# Side-chain changes in a minibinder against a putative pre-16S rRNA nuclease

The target is a putative pre-16S rRNA nuclease from the bacterial candidate phyla.

Target sequence: MKKFLGIDYGTRRIGLAFNVASLAEPFLVIANKTSEENPIANEEVLSKIANICQEKAINEIVLGISEAQMALKIKDFAVLLEKKTSLPVNMIDETLSSYEVGRRMKEAGFSLKKRQGQIDHYSAALILEDFLENLPL

Starting binder: SKKKKKGSDEEEEEELREKYEKDGVKLGKKVLKALKKARKSKPRKALKILRKAWKKILKLQKKMYAVPGASGSFPAEKAEIVKLWIEHAKAL

Computed backbone of the complex, before any changes:
């Protein structure tokens, strides 16, 4: 069974998930750190993700593109990840999945801003689950 | 543990906690039905049923996690889904 790391990229936080059998589990939310020289993610962040990939024996990365205004940053992040990890990065459009979650929080009367950082690893798990659903057995 | 004179945000949070607790009970029952159906189904259909149930758990857990004091782990349901998944995947 291939091992996948699902990632929900954000400028402040990055959500991580990996598969158990063929089912996605939320794993971790890490702080994203940036600078003028590293506006997408600094070396510390990239090294942390690479170390997780080694520890979990990850074969491929699944990176969600969840918002159009973030699309360029997420594509740049994919390049940095591939360089740092030497792993294939699969890009997947999760606009519907992210929209559905954000919409439900608004319907429940909560500001998405208050809770966004606390749910990133669940967002990563939903991204990965959608990818796994479409894989051949 | 409950009667605080605070703004409407705390009243909304308590209502959501109560709603999500009820949603958790309902989902637990639906997952048990899905497990019974998956046990009687051919492998490919069983895997579709199990993944659908797993997704529903993740979606509700995400909502619960966003609300302070709400909780839902579904450990028995998740363990059984993984067990049946492995069994049916081997049968393919």
């Amino acid at each position: 069974m291939k091992k996948f790391l699902g990632i929900d990229y954000g400028t402040r936080r990055i959500g991580l998930a990996f598969n158990v059998a063929s089912l996605a589990e939320p794993f971790l939310v890490i702080a994203n750190k940036t600078s003028e020289e590293n506006p997408i993610a600094n070396e510390e962040v990239l090294s942390k993700i690479a170390n997780i990939c080694q520890e979990k024996a990850i074969n491929e990365i699944v990176l969600g593109i969840s918002e159009a205004q973030m699309a360029l940053k997420i594509k740049d992040f994919a390049v940095l990840l591939e360089k740092k990890t030497s792993l294939p990065v699969n890009m997947i459009d999760e606009t519907l999945s992210s929209y559905e979650v954000g919409r439900r929080m608004k319907e429940a009367g909560f500001s998405l801003k208050k809770r966004q950082g606390q749910i990133d690893h669940y967002s990563a798990a939903l991204i990965l689950e959608d990818f796994l659903e479409n894989l051949p057995l | 543990s409950k009667k605080k004179k605070k703004g409407s945000d705390e009243e909304e949070e308590e209502e959501l906690r109560e709603k999500y607790e009820k949603d958790g009970v309902k989902l637990g029952k639906k997952v048990l039905k899905a497990l019974k159906k998956a046990r009687k189904s051919k492998p490919r259909k069983a895997l579709k049923i199990l993944r659908k149930a797993w997704k529903k758990i993740l979606k509700l857990q995400k909502k619960m996690y966003a609300v302070p004091g709400a909780s839902g782990s579904f450990p028995a349901e998740k363990a059984e889904i993984v067990k049946l998944w492995i069994e049916h995947a081997k049968a393919l």

All structures and outcomes here are computed, and experiments might show something different.

The 92-residue binder lays its second helix across a target helix and the neighbouring strands. Binder W54, L58 and Y65 cover a surface running from target L23 through L126 to Y122. Binder R51 and K55 pair with acidic residues on the target helix. From the binder's third helix, K78 reaches target E25 and W85 rests on target S22 and L23. Each variant is compared with the reference, the best design so far.

## 1. W54Y and K55T

With W54Y and K55T, predicted affinity falls. Tyrosine keeps the hydrogen bond to the target's A24 backbone but trades packing on target E25 for a hydrogen bond. Threonine, short and neutral, loses the salt bridges to target D130 and E133. Either change could be responsible.

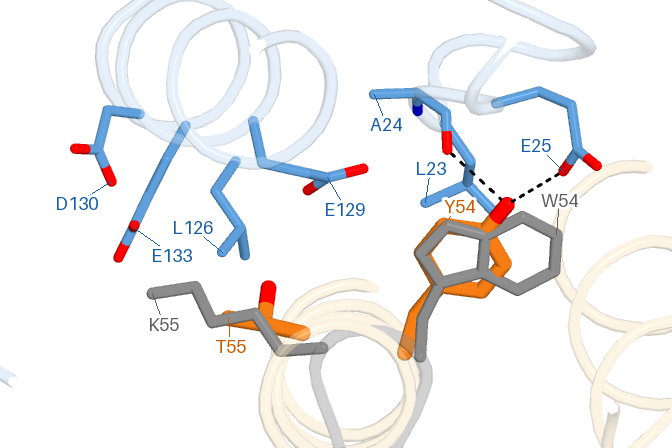
W54Y and K55T near target A24, E25, D130 and E133, with old side chains gray, new ones orange and target residues blue. Here and below, any dashes link polar atoms that lie close in one sampled model; the text counts only contacts that most of the models share.

## 2. W85F

W85F leaves predicted affinity about the same. Phenylalanine covers target S22 and L23 as tryptophan does, so a smaller ring seems sufficient here. The starting design remains the reference.

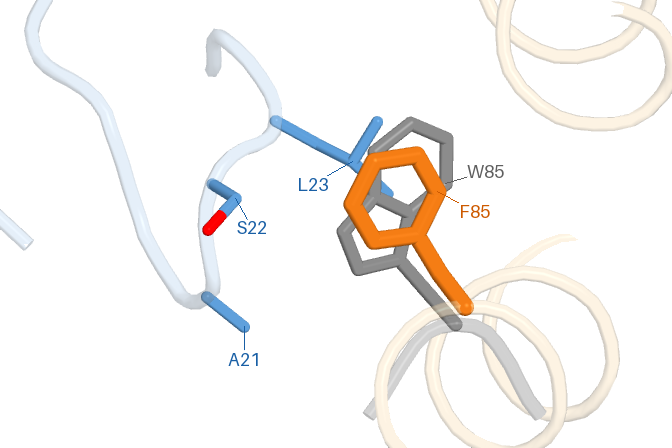
W85F beside target A21, S22 and L23.

## 3. W54Y and L92I

Pairing W54Y with L92I gives a predicted loss. Tyrosine makes the same contacts as in variant 1. At the binder's C-terminus, isoleucine only grazes target L137, which leucine packs against.

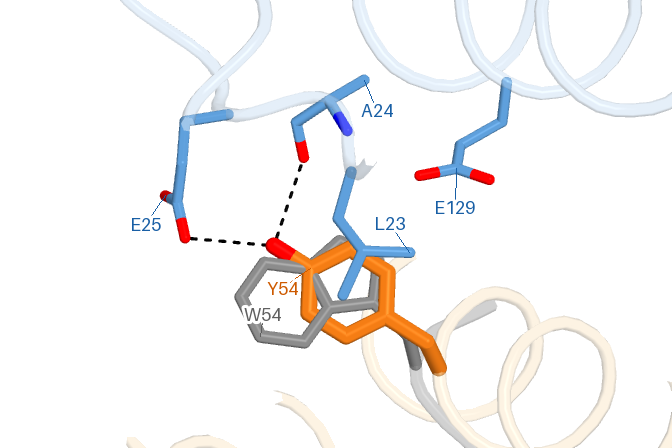
W54Y beside target L23, A24, E25 and E129.

## 4. W54M and I86F

W54M with I86F is far less likely to bind, by the model, and no reliable complex emerges. Methionine removes the broad ring from target L23, A24, E25 and E129, while phenylalanine adds bulk where binder I86 just brushes target A21. Their effects cannot be separated.

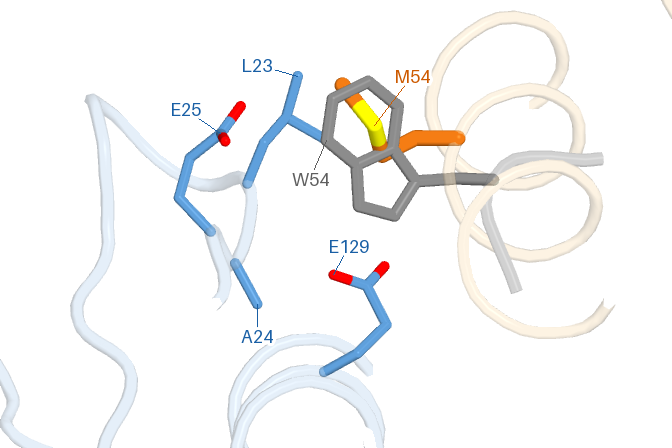
W54M near target L23, A24, E25 and E129.

## 5. L16Y and L58K

L16Y and L58K bring a large predicted loss, leaving the binder's placement uncertain. Binder L16, in the first helix, has no consistent target contact, whereas L58 sits on target P26, A125 and L126. A charge in that nonpolar patch is the likelier problem, though it is not tested alone.

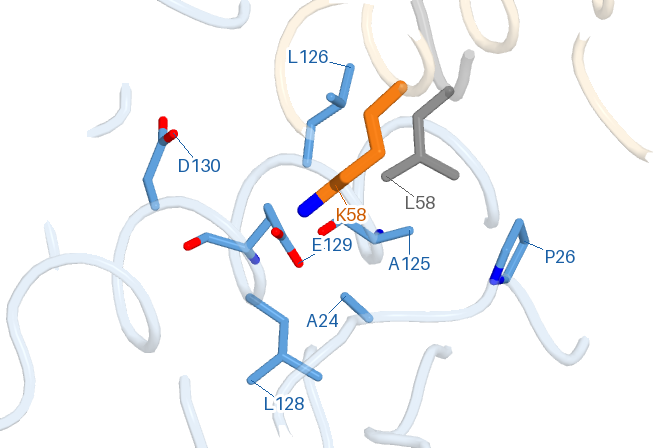
L58K laid onto the earlier pose, near target P26, A125 and L126.

## 6. W54Y

With W54Y alone, the modelled interaction gets weaker, so this change could account for the losses in variants 1 and 3. The bond to the target's A24 backbone survives. The new hydrogen bond to target E25 apparently cannot make up for the packing of tryptophan's larger ring.

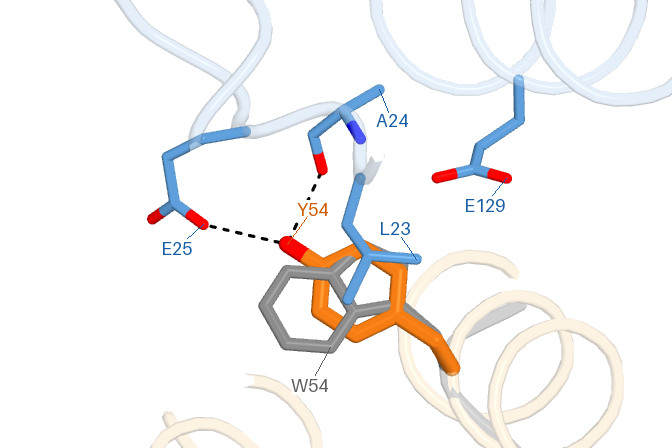
W54Y with target L23, A24, E25 and E129.

## 7. L58F and Y65Q

Predicted affinity falls sharply with L58F and Y65Q, and the model settles on no clear arrangement. Phenylalanine may crowd target P26, A125 and L126. Glutamine also takes away the ring lying against target Q118, H121 and Y122, so blame could fall on either.

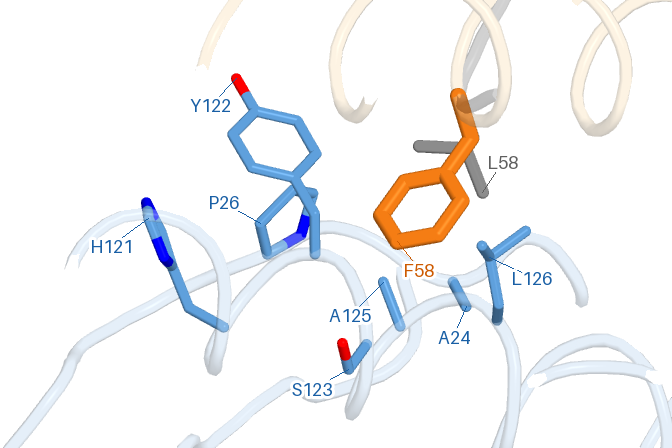
L58F laid onto the earlier pose, near target P26, Y122, A125 and L126.

## 8. D9E and R51W

D9E with R51W produces a large predicted loss and no dependable complex. Binder D9 has no regular target partner. Binder R51 hydrogen-bonds to the target's S22 backbone and forms a salt bridge with target E129. Tryptophan cannot supply that charge, making it the stronger suspect.

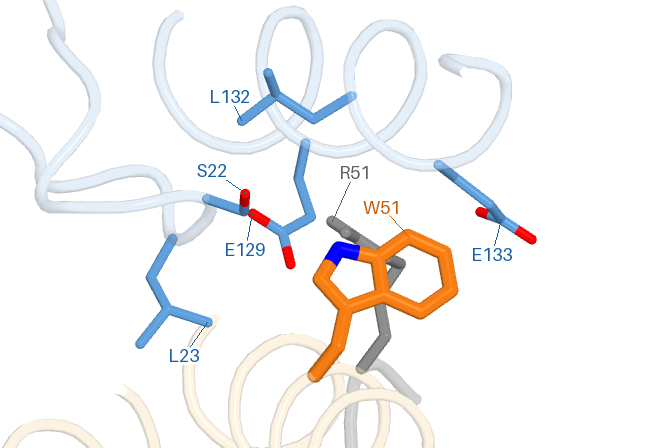
R51W near target S22, E129, L132 and E133.

## 9. W54L

W54L makes the design much less likely to bind, by the model, with no well-defined pose. Hydrophobicity alone is evidently not enough. Leucine lacks both the flat ring that covers target L23 and a donor for the target's A24 backbone, features tyrosine retains.

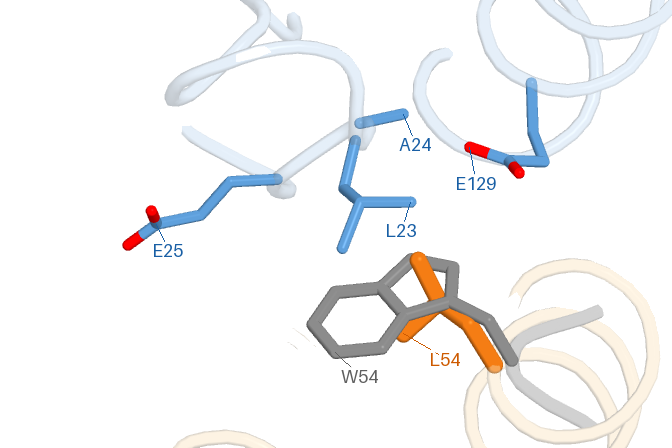
W54L near target L23, A24, E25 and E129.

## 10. L16N and W54I

The modelled interaction gets much weaker with L16N and W54I, and the docking is again unresolved. Isoleucine has leucine's shortcomings beside target L23 and A24. Asparagine replaces a residue with no stable target contact, but might disturb the binder's own packing.

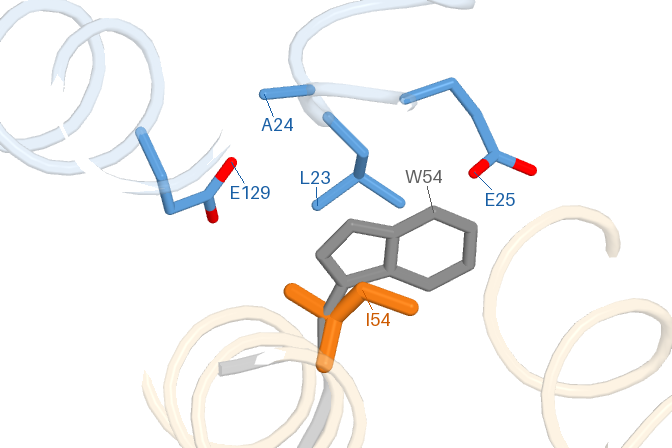
W54I laid onto the earlier pose, near target L23, A24, E25 and E129.

## 11. L16V and K78L

For L16V with K78L, predicted affinity falls steeply and no trustworthy pose remains. Leucine cannot form the salt bridge that binder K78 makes with target E25. That is a plausible cause, but valine also shortens binder residue 16, and neither change is isolated.

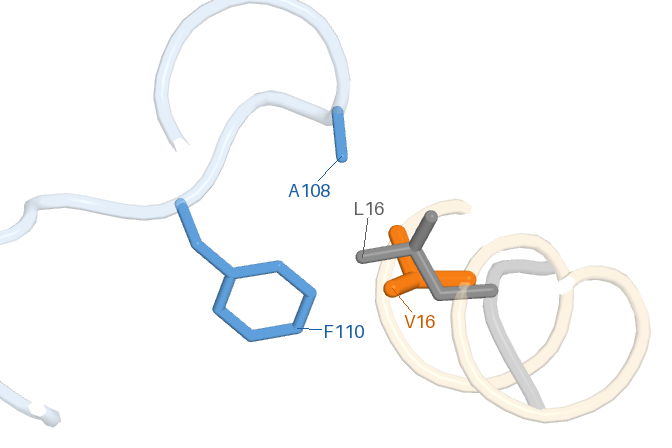
L16V laid onto the earlier pose, near target A108 and F110.

## 12. M64Q

M64Q gives a predicted gain and becomes the reference. Neither side chain at this second-helix position touches the target consistently, so the contacts do not explain the result.

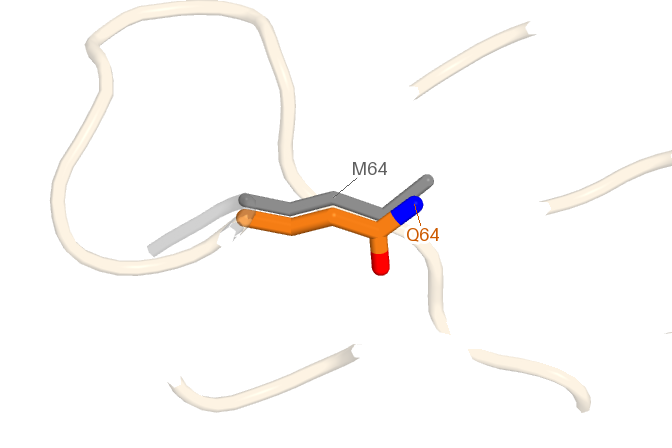
M64Q, with no target residue close enough to be drawn.

## 13. L16F and A66K

Adding L16F and A66K causes a large predicted loss. In the new reference, binder L16 packs against target A108 and F110, and binder A66 skims target R115 and I119. Neither replacement keeps a steady contact, and binder Y65 loses target Q118. Both side chains are larger, so either might displace this end of the interface.

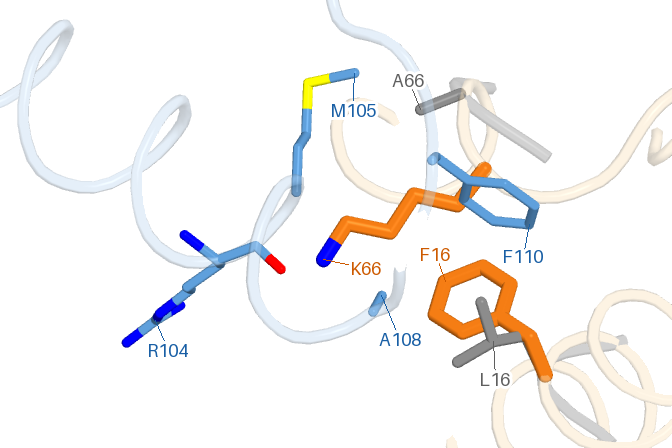
A66K and L16F near target R104, M105, A108 and F110, with the old binder laid onto the new pose.

## 14. L58Q

With L58Q, predicted affinity falls a long way. Glutamine finds a hydrogen bond to the target's A24 backbone but gives up leucine's packing on target P26, A125, L126 and E129. Alongside the lysine and phenylalanine variants, this suggests a site suited to a nonpolar side chain of moderate size.

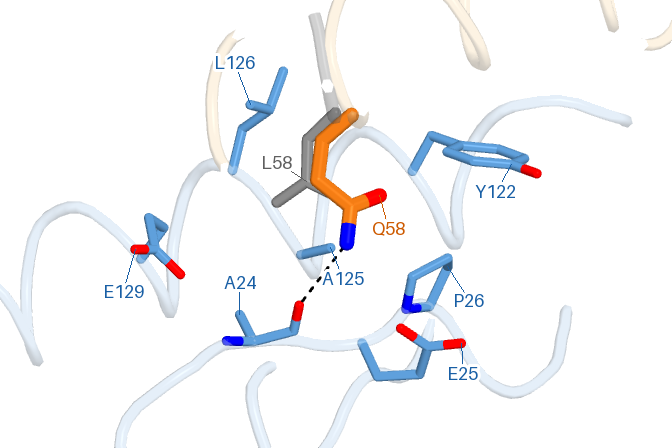
L58Q near target A24, P26, A125 and L126.

## 15. R51F and W54V

R51F with W54V is far less likely to bind, by the model, and cannot be placed reliably. Together they remove the side-chain donors to the target's S22 and A24 backbone, the salt bridge to target E129 and the ring over target L23.

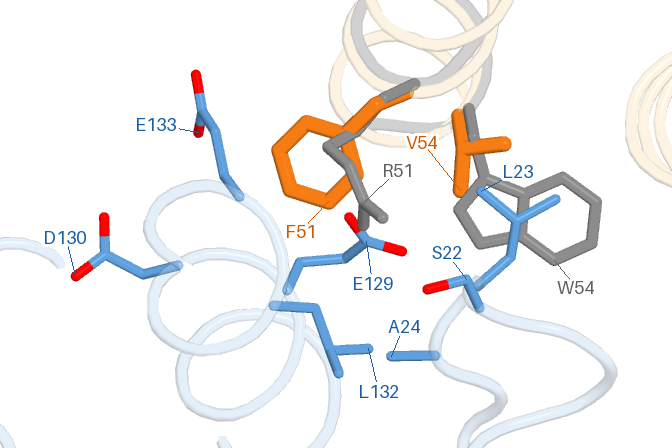
R51F and W54V laid onto the earlier pose, near target S22, L23, A24 and E129.

## 16. A66D

The modelled interaction gets weaker with A66D. Aspartate makes only glancing contact with target K106, L112, K113 and Q116, forming no salt bridge. Binder Y65 loses target Q118 and H121, and binder P68 loses target R115. As with lysine, a larger, charged residue here may unsettle its neighbours.

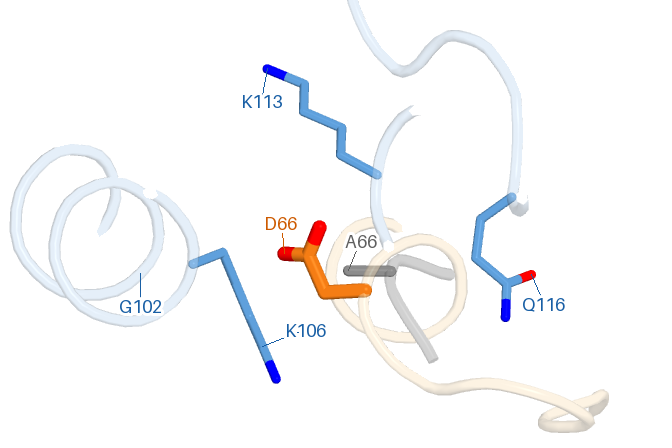
A66D near target K106, K113 and Q116, with the old binder laid onto the new pose.

## 17. R44F and W54R

R44F and W54R lead to a large predicted loss. Phenylalanine drops the contact binder R44 makes with target L137. Arginine at 54 keeps target L23 and the A24 backbone bond and pairs with target E25, but binder K78 loses its own bridge to that glutamate. The two may compete, and new contacts between binder W85 and target A21 do not compensate.

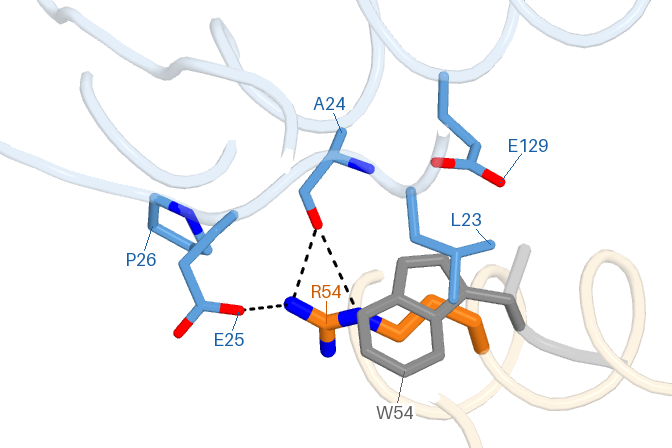
W54R near target L23, A24, E25 and E129.

## 18. K55Y and K62M

With K55Y and K62M, predicted affinity rises, and both are carried forward. Tyrosine exchanges a salt bridge to target E133 for a hydrogen bond to target S98 and packing on S98 and L126. Methionine loses the hydrogen bond to target S123 but keeps I119 and Y122 and reaches G102, M105 and K106. Binder K59 leaves target L126. Broader nonpolar coverage probably explains the gain, though neither change can be credited alone.

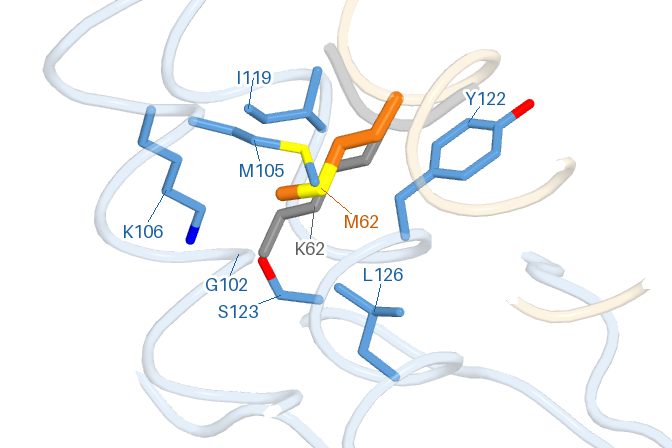
K62M among target G102, M105, I119, Y122 and L126.

## 19. K59I and G72L

K59I with G72L is more likely to bind, by the model, and becomes the reference. Binder residue 59 moves from target V101 and M105 to L126, a natural partner for isoleucine. Binder L72, in a loop, lightly touches target Y122, where glycine had no regular contact. Binder M62 loses target S123 and binder Y65 loses target Q118. Added hydrophobic contact may outweigh those losses, but each change's share is unknown.

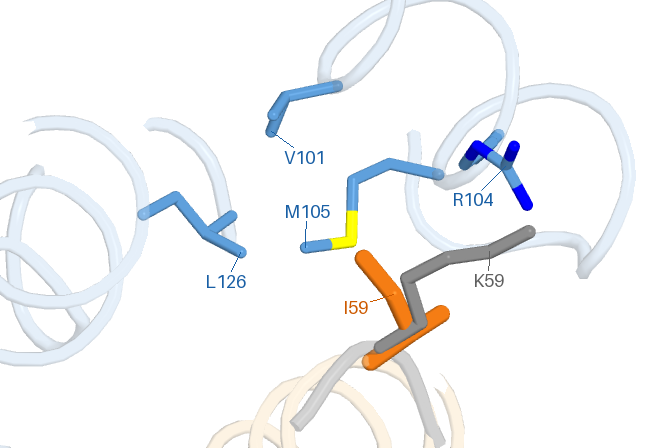
K59I near target V101, M105 and L126.

## The resulting design

Variant 19 is the best overall, carrying K55Y, K59I, K62M, M64Q and G72L. Its interface is confidently modelled, and its predicted gain over the start is large.

Final binder: SKKKKKGSDEEEEEELREKYEKDGVKLGKKVLKALKKARKSKPRKALKILRKAWYKILILQMKQYAVPGASLSFPAEKAEIVKLWIEHAKAL

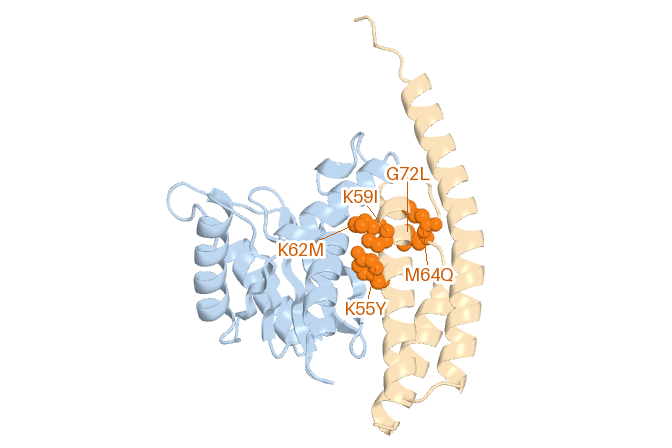
The final complex, with the target pale blue, the binder pale orange and side chains that differ from the start as orange spheres.

## What this target wants

The predictions favor tryptophan at binder position 54, covering target L23 and donating to the A24 backbone, and leucine at 58 against target P26, A125 and L126. They also favor uncharged, largely hydrophobic side chains around target L126: binder Y55, I59 and M62, with M62 extending to target V101, M105, I119 and Y122.

Binder R51 and K78, paired with target E129 and E25, and binder Y65, against target H121 and Y122, look worth keeping, although each was changed only alongside another residue. Binder position 85 accepts tryptophan or phenylalanine, and glutamine is favored over methionine at 64.

The predictions argue against smaller or aliphatic residues at binder position 54, polar ones at 58 and charged ones at 66. Every variant that changed binder L16 also fared much worse, though always with a second change. At 54 and 58, a new hydrogen bond did not repay the packing it replaced.